This site poses a mixed chemical problem: hydrophobic side chains on short helices lie beside loops crowded with aspartate and arginine. An antibody has to cover the greasy surface while finding partners for the charges it buries. The target was Holo, a protein from an unclassified Streptomyces (possibly just one domain of it), and the binder was an antibody Fv. Everything said here about structures and binding comes from computational prediction, not measurement.

Target: MSRPVTQVKEWILRRHPDRSDIPADLDLIENRLIDSLAFAEFLFLLEELSGRSIDRDNLQVDDFRTLTSIEEKFLGVVAR

Starting Fv: VH: QVQLQHSGGGLEQPGGSLRISCAASGFTLDDGDMSWVRQAPGKGLQWVSTILVIFNYIHYADSVRGRFTVSRDTSKNMVYLQMNSLRVEDTALYYCVKEDEDGDFWGQGTLVTVSS VL: DIQMTQSPATLSVSPGETVTLSCRASQSIDRLDAWYRHKAGQAPMILVSGASNLASGAPARFSGSGYGTEFTLTITSLQSEDFAVYYCLQTRESPYTFGQGTKVEVK

Here is the predicted structure of the unmutated complex.
Amino acid sequence: MSRPVTQVKEWILRRHPDRSDIPADLDLIENRLIDSLAFAEFLFLLEELSGRSIDRDNLQVDDFRTLTSIEEKFLGVVAR
Amino acid sequence: QVQLQHSGGGLEQPGGSLRISCAASGFTLDDGDMSWVRQAPGKGLQWVSTILVIFNYIHYADSVRGRFTVSRDTSKNMVYLQMNSLRVEDTALYYCVKEDEDGDFWGQGTLVTVSS
Amino acid sequence: DIQMTQSPATLSVSPGETVTLSCRASQSIDRLDAWYRHKAGQAPMILVSGASNLASGAPARFSGSGYGTEFTLTITSLQSEDFAVYYCLQTRESPYTFGQGTKVEVK
């Protein structure tokens, strides 16, 4: 079982088959690696990987800009 | 049907400001990405800026970042390009472009001339 | 930045010929490429999206192919309106970039 951030990277890469890798600091938004059609499914993926709900009313674009930002914001271990 | 109607344009001096606009009909602004593309006299096409549907995120070509600002008025279904600190090299025909699943749609363009 | 390099710069051909235009990306890009025809005095017209999808309203004589770094546009049986400048576009990474254009002119 791969790390959660690796599963996020692989999910994105499956939608972009001619890209072999995504650097951790590459801007995912400006480079259309996550678009509005896929965004709801992407949020469900993050909830599944983290085991917690994401507050859809308080989403900030900067949290989704890079794999690093996604890992820091959503994929850390949180006691609930 | 999608229509993109340009307005604004004209002559400005270097260092001046100008706002150009594009009125969309046949779609709302939140159902497709929109871009500004320009063509300087005798040159090819150059991307200027895009507003993405996702987060309404806006990004710019390096040559205009910090000087140009895209905005929209959803009640009027319009997108604007505010151009500040104009330079002679900003002289171009400016197109607004709506990206769509089946292709894209271009306005007819608005001429901006920057000269002293 | 991704540079798009078109070849040839100019192509002199006769009506009715079949031609192939090339566009090369400086690094691998996905299917978000577009091909445009730009006739003087008119807005650019999209011909092909996603490397190979004929755009709505584009004539059937246009076809695109390619993946990764190499892309082609083929025009079969070239018509009078096809004497124009052609551009490729990548939107895979910001900044979005056009190729420098290929001018197709009458021989």
């Amino acid at each position: 079982m791969s790390r959660p951030v690796t599963q996020v990277k692989e999910w994105i890469l499956r939608r972009h088959p001619d890209r072999s890798d995504i650097p951790a600091d590459l801007d995912l938004i400006e480079n259309r690696l996550i678009d509005s059609l896929a965004f709801a499914e992407f949020l469900f993926l993050l909830e599944e990987l983290s085991g917690r709900s994401i507050d859809r009313d308080n989403l900030q674009v900067d949290d989704f800009r890079t794999l690093t930002s996604i890992e820091e914001k959503f994929l850390g271990v949180v006691a609930r | 049907q999608v229509q993109l109607q340009h307005s604004g344009g004209g002559l400005e001096q270097p260092g001046g400001s100008l706002r150009i606009s594009c009125a969309a009909s046949g779609f709302t602004l939140d159902d497709g990405d929109m871009s500004w593309v320009r063509q300087a006299p005798g040159k090819g096409l150059q991307w200027v800026s895009t507003i993405l549907v996702i987060f309404n995120y806006i990004h710019y070509a390096d040559s205009v970042r910090g000087r140009f600002t895209v905005s929209r008025d959803t009640s009027k279904n319009m997108v604007y390009l505010q151009m500040n600190s104009l330079r002679v090299e900003d002289t171009a025909l400016y197109y607004c472009v709506k990206e769509d699943e089946d292709g894209d749609f271009w306005g007819q363009g608005t001429l901006v001339t920057v000269s002293s | 930045d991704i540079q798009m390099t078109q070849s040839p710069a100019t192509l002199s051909v006769s009506p009715g010929e079949t031609v192939t235009l090339s566009c090369r990306a400086s690094q691998s890009i996905d299917r978000l490429d577009a091909w445009y025809r730009h006739k003087a005095g008119q807005a650019p017209m999209i011909l092909v999206s996603g490397a190979s999808n004929l755009a709505s309203g584009a004539p059937a004589r246009f076809s695109g192919s390619g993946y990764g770094t190499e892309f082609t546009l083929t025009i079969t049986s070239l018509q009078s309106e096809d004497f124009a400048v052609y551009y490729c576009l990548q939107t895979r990474e910001s900044p979005y970039t056009f190729g420098q254009g290929t001018k197709v002119e009458v021989k």

Residues are numbered sequentially along each chain, not by an antibody numbering scheme.

## Round 1: light-chain 30 and 92

Light-chain p.Asp30Leu and p.Arg92Tyr together ranked far lower than the starting design. Asp30 in CDR-L1 had made a backbone hydrogen bond to target Asp18 despite their like charges, while Arg92 in CDR-L3 had formed a salt bridge with that same aspartate. The variant had no reliable pose. Removing both charges beside such a polar loop may have been costly, but neither substitution was tested alone.

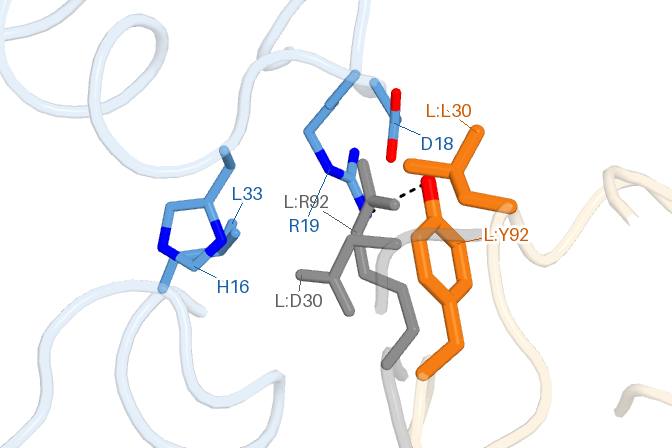
Light-chain p.Asp30Leu and p.Arg92Tyr near target Asp18 and Arg19, with old side chains gray, new ones orange and target residues blue. Here and below, any dashes link polar atoms that lie close in one sampled model; the text counts only contacts that most of the models share.

## Round 2: heavy-chain 52 and 53

Heavy-chain p.Leu52Val with p.Val53His was predicted to diminish binding sharply. In CDR-H2, Leu52 had rested on target Ile29, and Val53 on target Ser36. The new pair could not be placed with confidence. Valine may have fallen short of Ile29, or the larger histidine may have crowded Ser36.

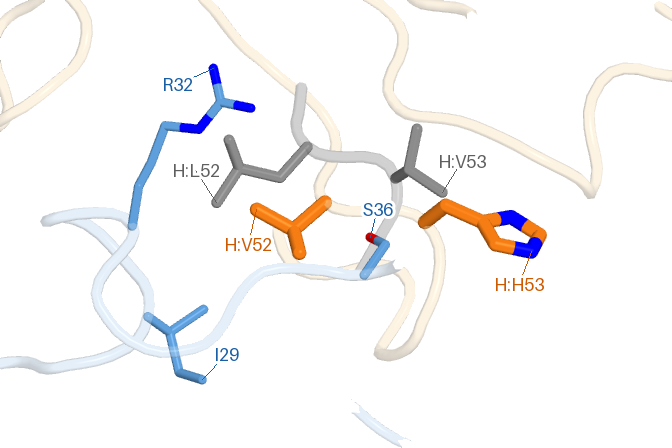
Heavy-chain p.Leu52Val and p.Val53His with target Ile29, Arg32 and Ser36.

## Round 3: heavy-chain 99 and light-chain 28

Combining heavy-chain p.Glu99Met with light-chain p.Ser28Arg left the ranking about the same, so neither was kept. Glu99 in CDR-H3 had formed a salt bridge with target Arg32, which methionine only grazed. Light-chain Ser28 had brushed target Asp18, and arginine found no stable partner. The light-chain Arg92 salt bridge also disappeared. Heavy-chain Leu52 gained packing on target Arg32, but the contacts did not fully explain why these losses were tolerated.

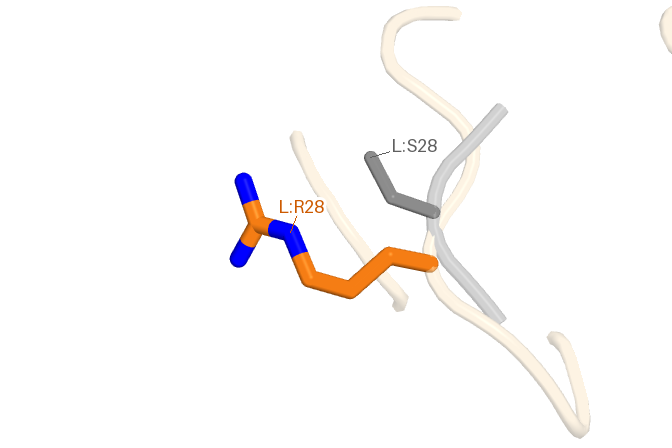
Light-chain p.Ser28Arg, with the old binder laid onto the new pose and no target residue close enough to draw.

## Round 4: light-chain 91 and 94

Light-chain p.Thr91Gln plus p.Ser94Asp ranked much lower. Within CDR-L3, Thr91 had hydrogen-bonded to target Arg32, and Ser94 had made a backbone hydrogen bond to target Asn31. No dependable pose emerged. Glutamine's extra length, or a new negative charge near target Glu30, could have been responsible.

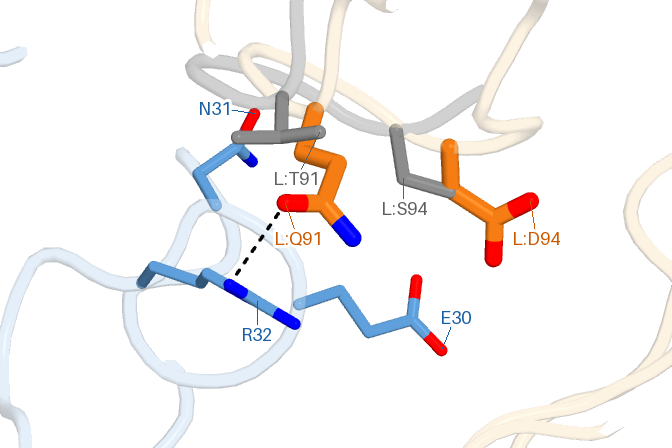
Light-chain p.Thr91Gln and p.Ser94Asp beside target Glu30, Asn31 and Arg32.

## Round 5: heavy-chain 99 and light-chain 30

Heavy-chain p.Glu99Met, now paired with light-chain p.Asp30Asn, was predicted to diminish binding greatly. The pair removed the acids facing target Arg32 and the target Asp18 loop, and the pose became uncertain. Since Met99 had been tolerated in round 3, suspicion fell on Asn30 or the combination. That was unexpected, because asparagine should have eased the repulsion with Asp18; perhaps the charge mattered to neighbouring target Arg19.

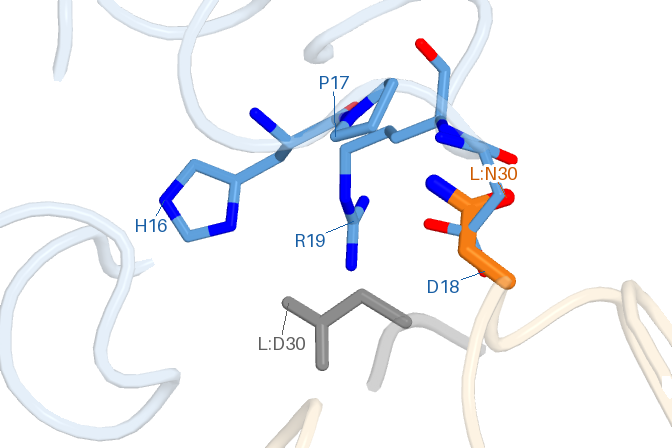
Light-chain p.Asp30Asn laid onto the earlier design's pose, near target Asp18 and Arg19.

## Round 6: heavy-chain 52 and 57

With heavy-chain p.Leu52Ile and p.Tyr57His, the design ranked far lower. Besides the Leu52 contact with target Ile29, this disturbed Tyr57, which had packed against target Ile29, Glu30, Val61 and Arg65 and hydrogen-bonded to Glu30 and Arg65. The variant had no trustworthy placement. Histidine probably lacked the reach for both jobs, although isoleucine's different branching may also have mattered.

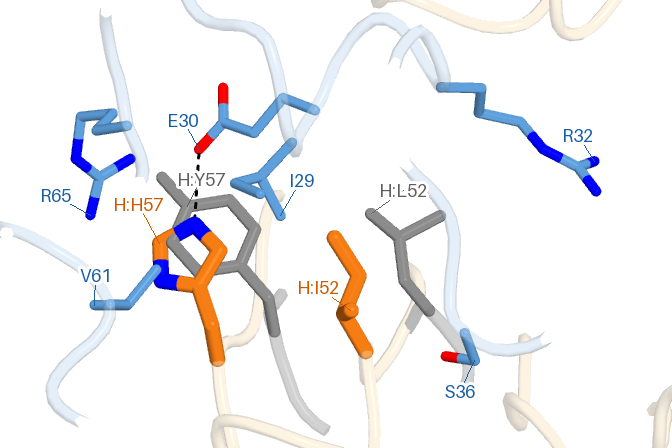
Heavy-chain p.Leu52Ile and p.Tyr57His among target Ile29, Glu30, Val61 and Arg65.

## Round 7: heavy-chain 55 and 57

A steep drop in rank followed heavy-chain p.Phe55Val and p.Tyr57Gly. Phe55 had lain against target Phe39, Leu59, Gln60, Val61 and Phe64, a largely hydrophobic patch adjoining the surface under Tyr57. Without the two rings, no convincing pose was found. Valine and glycine presumably left much of this surface uncovered.

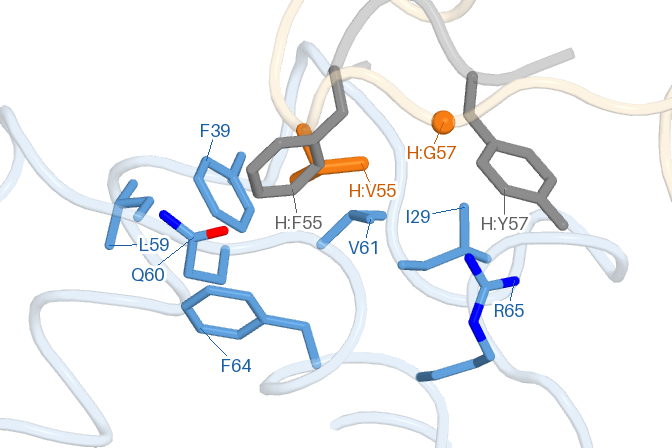
Heavy-chain p.Phe55Val and p.Tyr57Gly facing target Phe39, Val61, Phe64 and Arg65.

## Round 8: heavy-chain 54 and light-chain 93

Heavy-chain p.Ile54Thr and light-chain p.Glu93Lys were together predicted to diminish binding severely. Ile54 had nestled among target Ile29, Ile34, Asp35, Ser36 and Phe39, while Glu93 had formed a salt bridge with target Arg19. The resulting pose was unreliable. A smaller, polar residue in a greasy recess and a charge reversal beside arginine were both plausible causes.

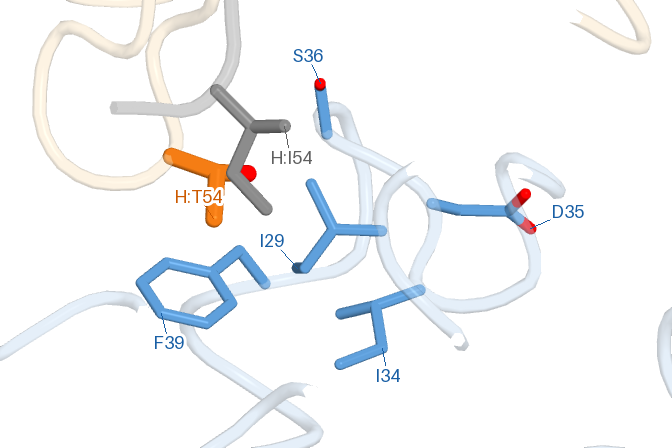
Heavy-chain p.Ile54Thr with target Ile29, Ile34, Ser36 and Phe39.

## Round 9: heavy-chain 53 and light-chain 32

Heavy-chain p.Val53Ala with light-chain p.Leu32Ala ranked higher and became the best design so far. Ala53 only skimmed target Ser36, where valine had packed, and Ala32 lightly touched target Asp18, where leucine had made no lasting contact.

The gains lay elsewhere. Light-chain Asp30 hydrogen-bonded to target Ser20, light-chain Arg31 made a backbone-to-backbone hydrogen bond with target Asp18, and heavy-chain Leu52 packed against target Arg32. The light-chain Arg92 salt bridge was lost. Trimming bulk may have let the loops settle differently, though neither alanine could be credited alone.

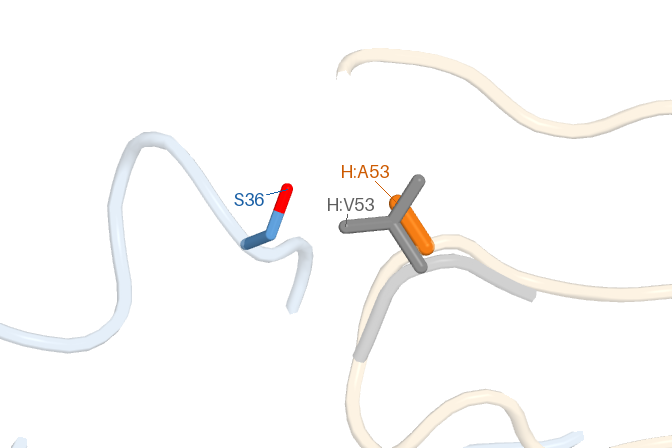
Heavy-chain p.Val53Ala next to target Ser36.

## Round 10: light-chain 92

On its own, light-chain p.Arg92Phe was predicted to boost binding, and it was carried forward. Arg92, now without its salt bridge, had been lying against the like-charged target Arg19. Phenylalanine kept the packing and the backbone hydrogen bond there while removing the repulsion, the likely source of the gain. Aromatic rings generally sit well against arginine, so Tyr92 may have been the lesser problem in round 1. Among other shifts, heavy-chain Asp33 gained a hydrogen bond to target Ser36, and heavy-chain Ile54 lost its packing on target Ile29.

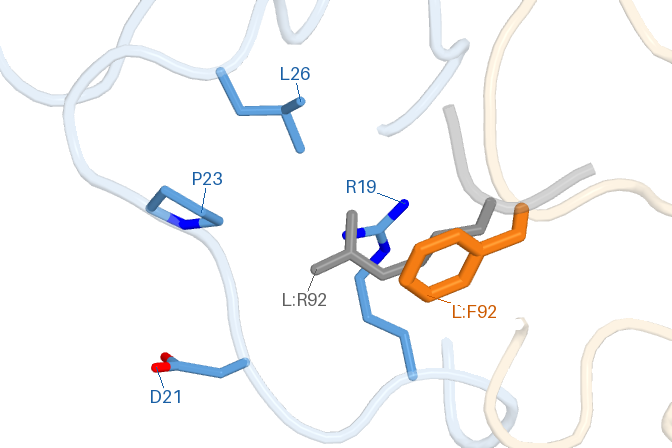
Light-chain p.Arg92Phe near target Arg19, Asp21, Pro23 and Leu26.

## Round 11: heavy-chain 55 and 57

Heavy-chain p.Phe55Asn and p.Tyr57Met ranked far below the best design so far. The rings had still covered the target surface around Ile29, Phe39, Val61 and Phe64, and their replacements gave no credible pose. Asparagine is polar for such a patch, and methionine cannot reproduce tyrosine's hydrogen bonds. As in round 7, the individual costs could not be separated.

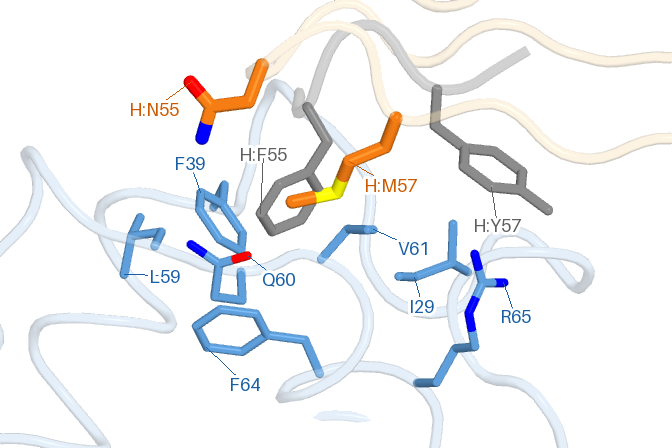
Heavy-chain p.Phe55Asn and p.Tyr57Met opposite target Ile29, Phe39, Val61, Phe64 and Arg65.

## Round 12: heavy-chain 32 and 54

Heavy-chain p.Gly32Val plus p.Ile54Leu ranked higher, and both were retained. Position 32 in CDR-H1 made no stable target contact before or after. Ile54 had by then packed only against target Ser36 and Phe39, whereas leucine also reached Ile34 and Asp35. Light-chain Glu93 picked up packing on target Leu26, while the heavy-chain Asp33 hydrogen bond to target Ser36 vanished. Leucine's shape seemed to suit the recess, but Val32 could have helped indirectly by stiffening its loop.

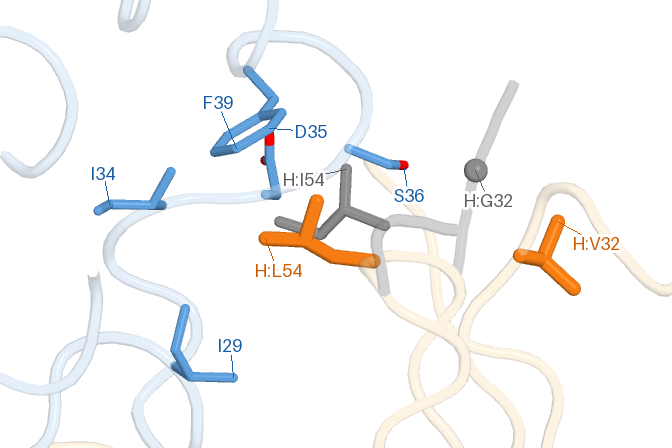
Heavy-chain p.Gly32Val and p.Ile54Leu with target Ile34, Asp35, Ser36 and Phe39.

## Round 13: heavy-chain 57 and 59

Heavy-chain p.Tyr57Glu with p.His59Lys was predicted to diminish binding substantially. The charges did find partners: Glu57 formed a salt bridge with target Arg65, and Lys59 added one with target Glu30, against which histidine had simply packed. However, Glu57 kept only Val61 of tyrosine's packing contacts on the target. Salt bridges carry a desolvation cost, and these apparently could not repay the loss of the ring.

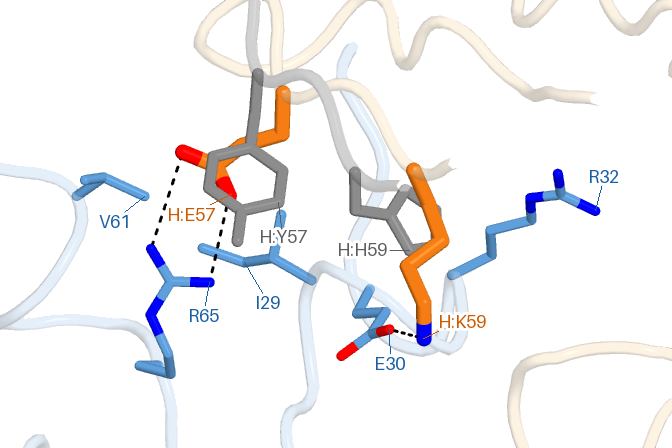
Heavy-chain p.Tyr57Glu and p.His59Lys near target Ile29, Glu30, Val61 and Arg65.

## Round 14: heavy-chain 31 and 99

The ranking hardly moved with heavy-chain p.Asp31Glu and p.Glu99Asp, and the pair was not adopted. Either acid at position 31 merely brushed target Ser36. Asp99 preserved the salt bridge with target Arg32 and added packing against it. That arginine also gained a hydrogen bond from heavy-chain Ser35 but lost packing from light-chain Tyr96, so the changes may have cancelled out.

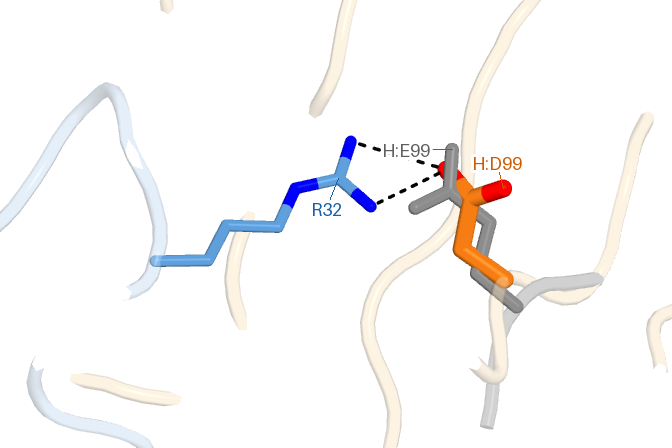
Heavy-chain p.Glu99Asp beside target Arg32.

## Round 15: light-chain 91

Light-chain p.Thr91Ser left predicted binding essentially unchanged and was not kept. Thr91 no longer had its original hydrogen bond to target Arg32, and serine made no persistent contact either. Light-chain Tyr96 again stopped packing on target Arg32, hinting that this contact was dispensable.

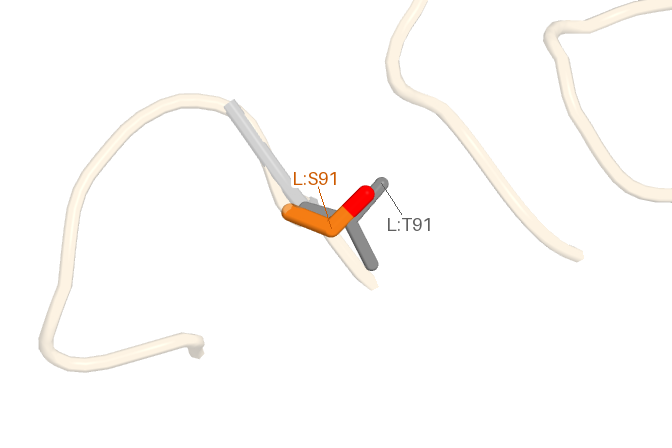
Light-chain p.Thr91Ser, with no target residue near enough to be shown.

## Round 16: heavy-chain 54 and light-chain 93

Heavy-chain p.Leu54Ile together with light-chain p.Glu93Asp ranked lower. Isoleucine kept target Ile34, Ser36 and Phe39 but lost Asp35. The shorter Asp93 only grazed target Leu26, on which glutamate had packed. Heavy-chain Asp33 regained its hydrogen bond to target Ser36, evidently not enough to compensate. This agreed with a preference for Leu54, without isolating it.

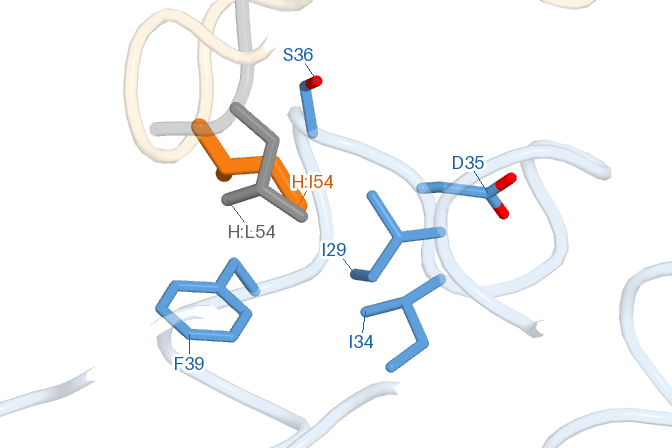
Heavy-chain p.Leu54Ile among target Ile34, Asp35, Ser36 and Phe39.

## Round 17: heavy-chain 99 and light-chain 96

Heavy-chain p.Glu99Asp combined with light-chain p.Tyr96Pro was predicted to boost binding, and both were kept. Asp99 again held the salt bridge and added packing against target Arg32. Tyr96 had packed on that arginine and hydrogen-bonded to the backbone of target Asn31, whereas proline made no steady contact.

Target Arg32 lost a hydrogen bond from heavy-chain Thr50 but gained packing and a salt bridge from heavy-chain Asp33. Since Asp99 had brought no gain in round 14, Pro96 or the combination probably mattered, perhaps by giving the arginine room to engage both aspartates.

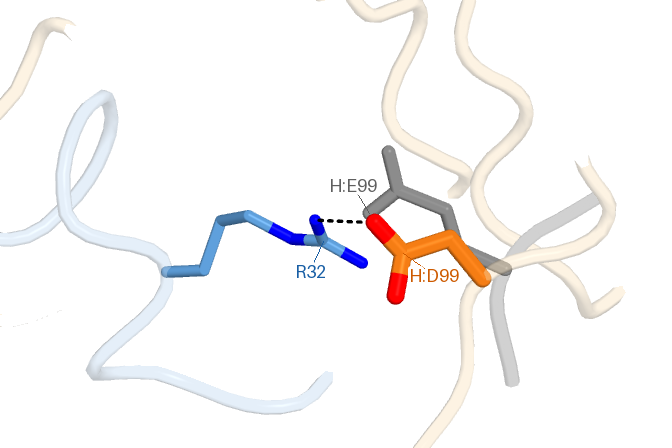
Heavy-chain p.Glu99Asp facing target Arg32.

## The resulting design

The round 17 design was the best overall, ranking far higher than the start with a confidently predicted interface. It carried heavy-chain p.Gly32Val, p.Val53Ala, p.Ile54Leu and p.Glu99Asp, and light-chain p.Leu32Ala, p.Arg92Phe and p.Tyr96Pro.

Final Fv: VH: QVQLQHSGGGLEQPGGSLRISCAASGFTLDDVDMSWVRQAPGKGLQWVSTILALFNYIHYADSVRGRFTVSRDTSKNMVYLQMNSLRVEDTALYYCVKDDEDGDFWGQGTLVTVSS VL: DIQMTQSPATLSVSPGETVTLSCRASQSIDRADAWYRHKAGQAPMILVSGASNLASGAPARFSGSGYGTEFTLTITSLQSEDFAVYYCLQTFESPPTFGQGTKVEVK

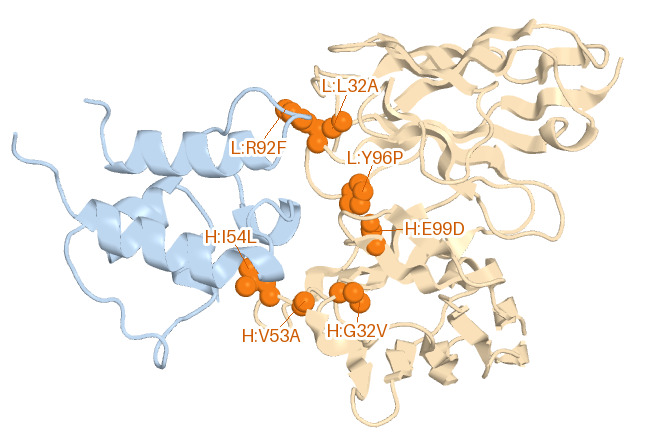
The whole final complex, with the target pale blue, the binder pale orange and side chains that differ from the start as orange spheres.

## What this target wants

The predictions favored a hydrophobic CDR-H2: heavy-chain Leu52 on target Ile29, Leu54 against target Ile34 and Phe39, Phe55 over the target Val61 and Phe64 patch, and Tyr57 combining packing with hydrogen bonds to target Glu30 and Arg65. They also favored heavy-chain aspartates at 33 and 99 around target Arg32, in company with light-chain Pro96.

Along the target's charged loop, the preferred light-chain residues were Asp30 for hydrogen bonding to target Ser20, an uncharged ring at 92 against target Arg19, and Glu93 long enough to reach target Leu26. Alanines at heavy-chain 53 and light-chain 32 were favored as a pair.

The predictions disfavored every variant that replaced heavy-chain Tyr57, even when salt bridges were gained, as well as those that shrank heavy-chain Phe55, put a polar residue at heavy-chain 54, removed light-chain Asp30 or placed lysine at light-chain 93. Those warnings all came from paired substitutions; the cleanest single lesson was to avoid a positive charge at light-chain 92 when it faces target Arg19 without an acidic partner.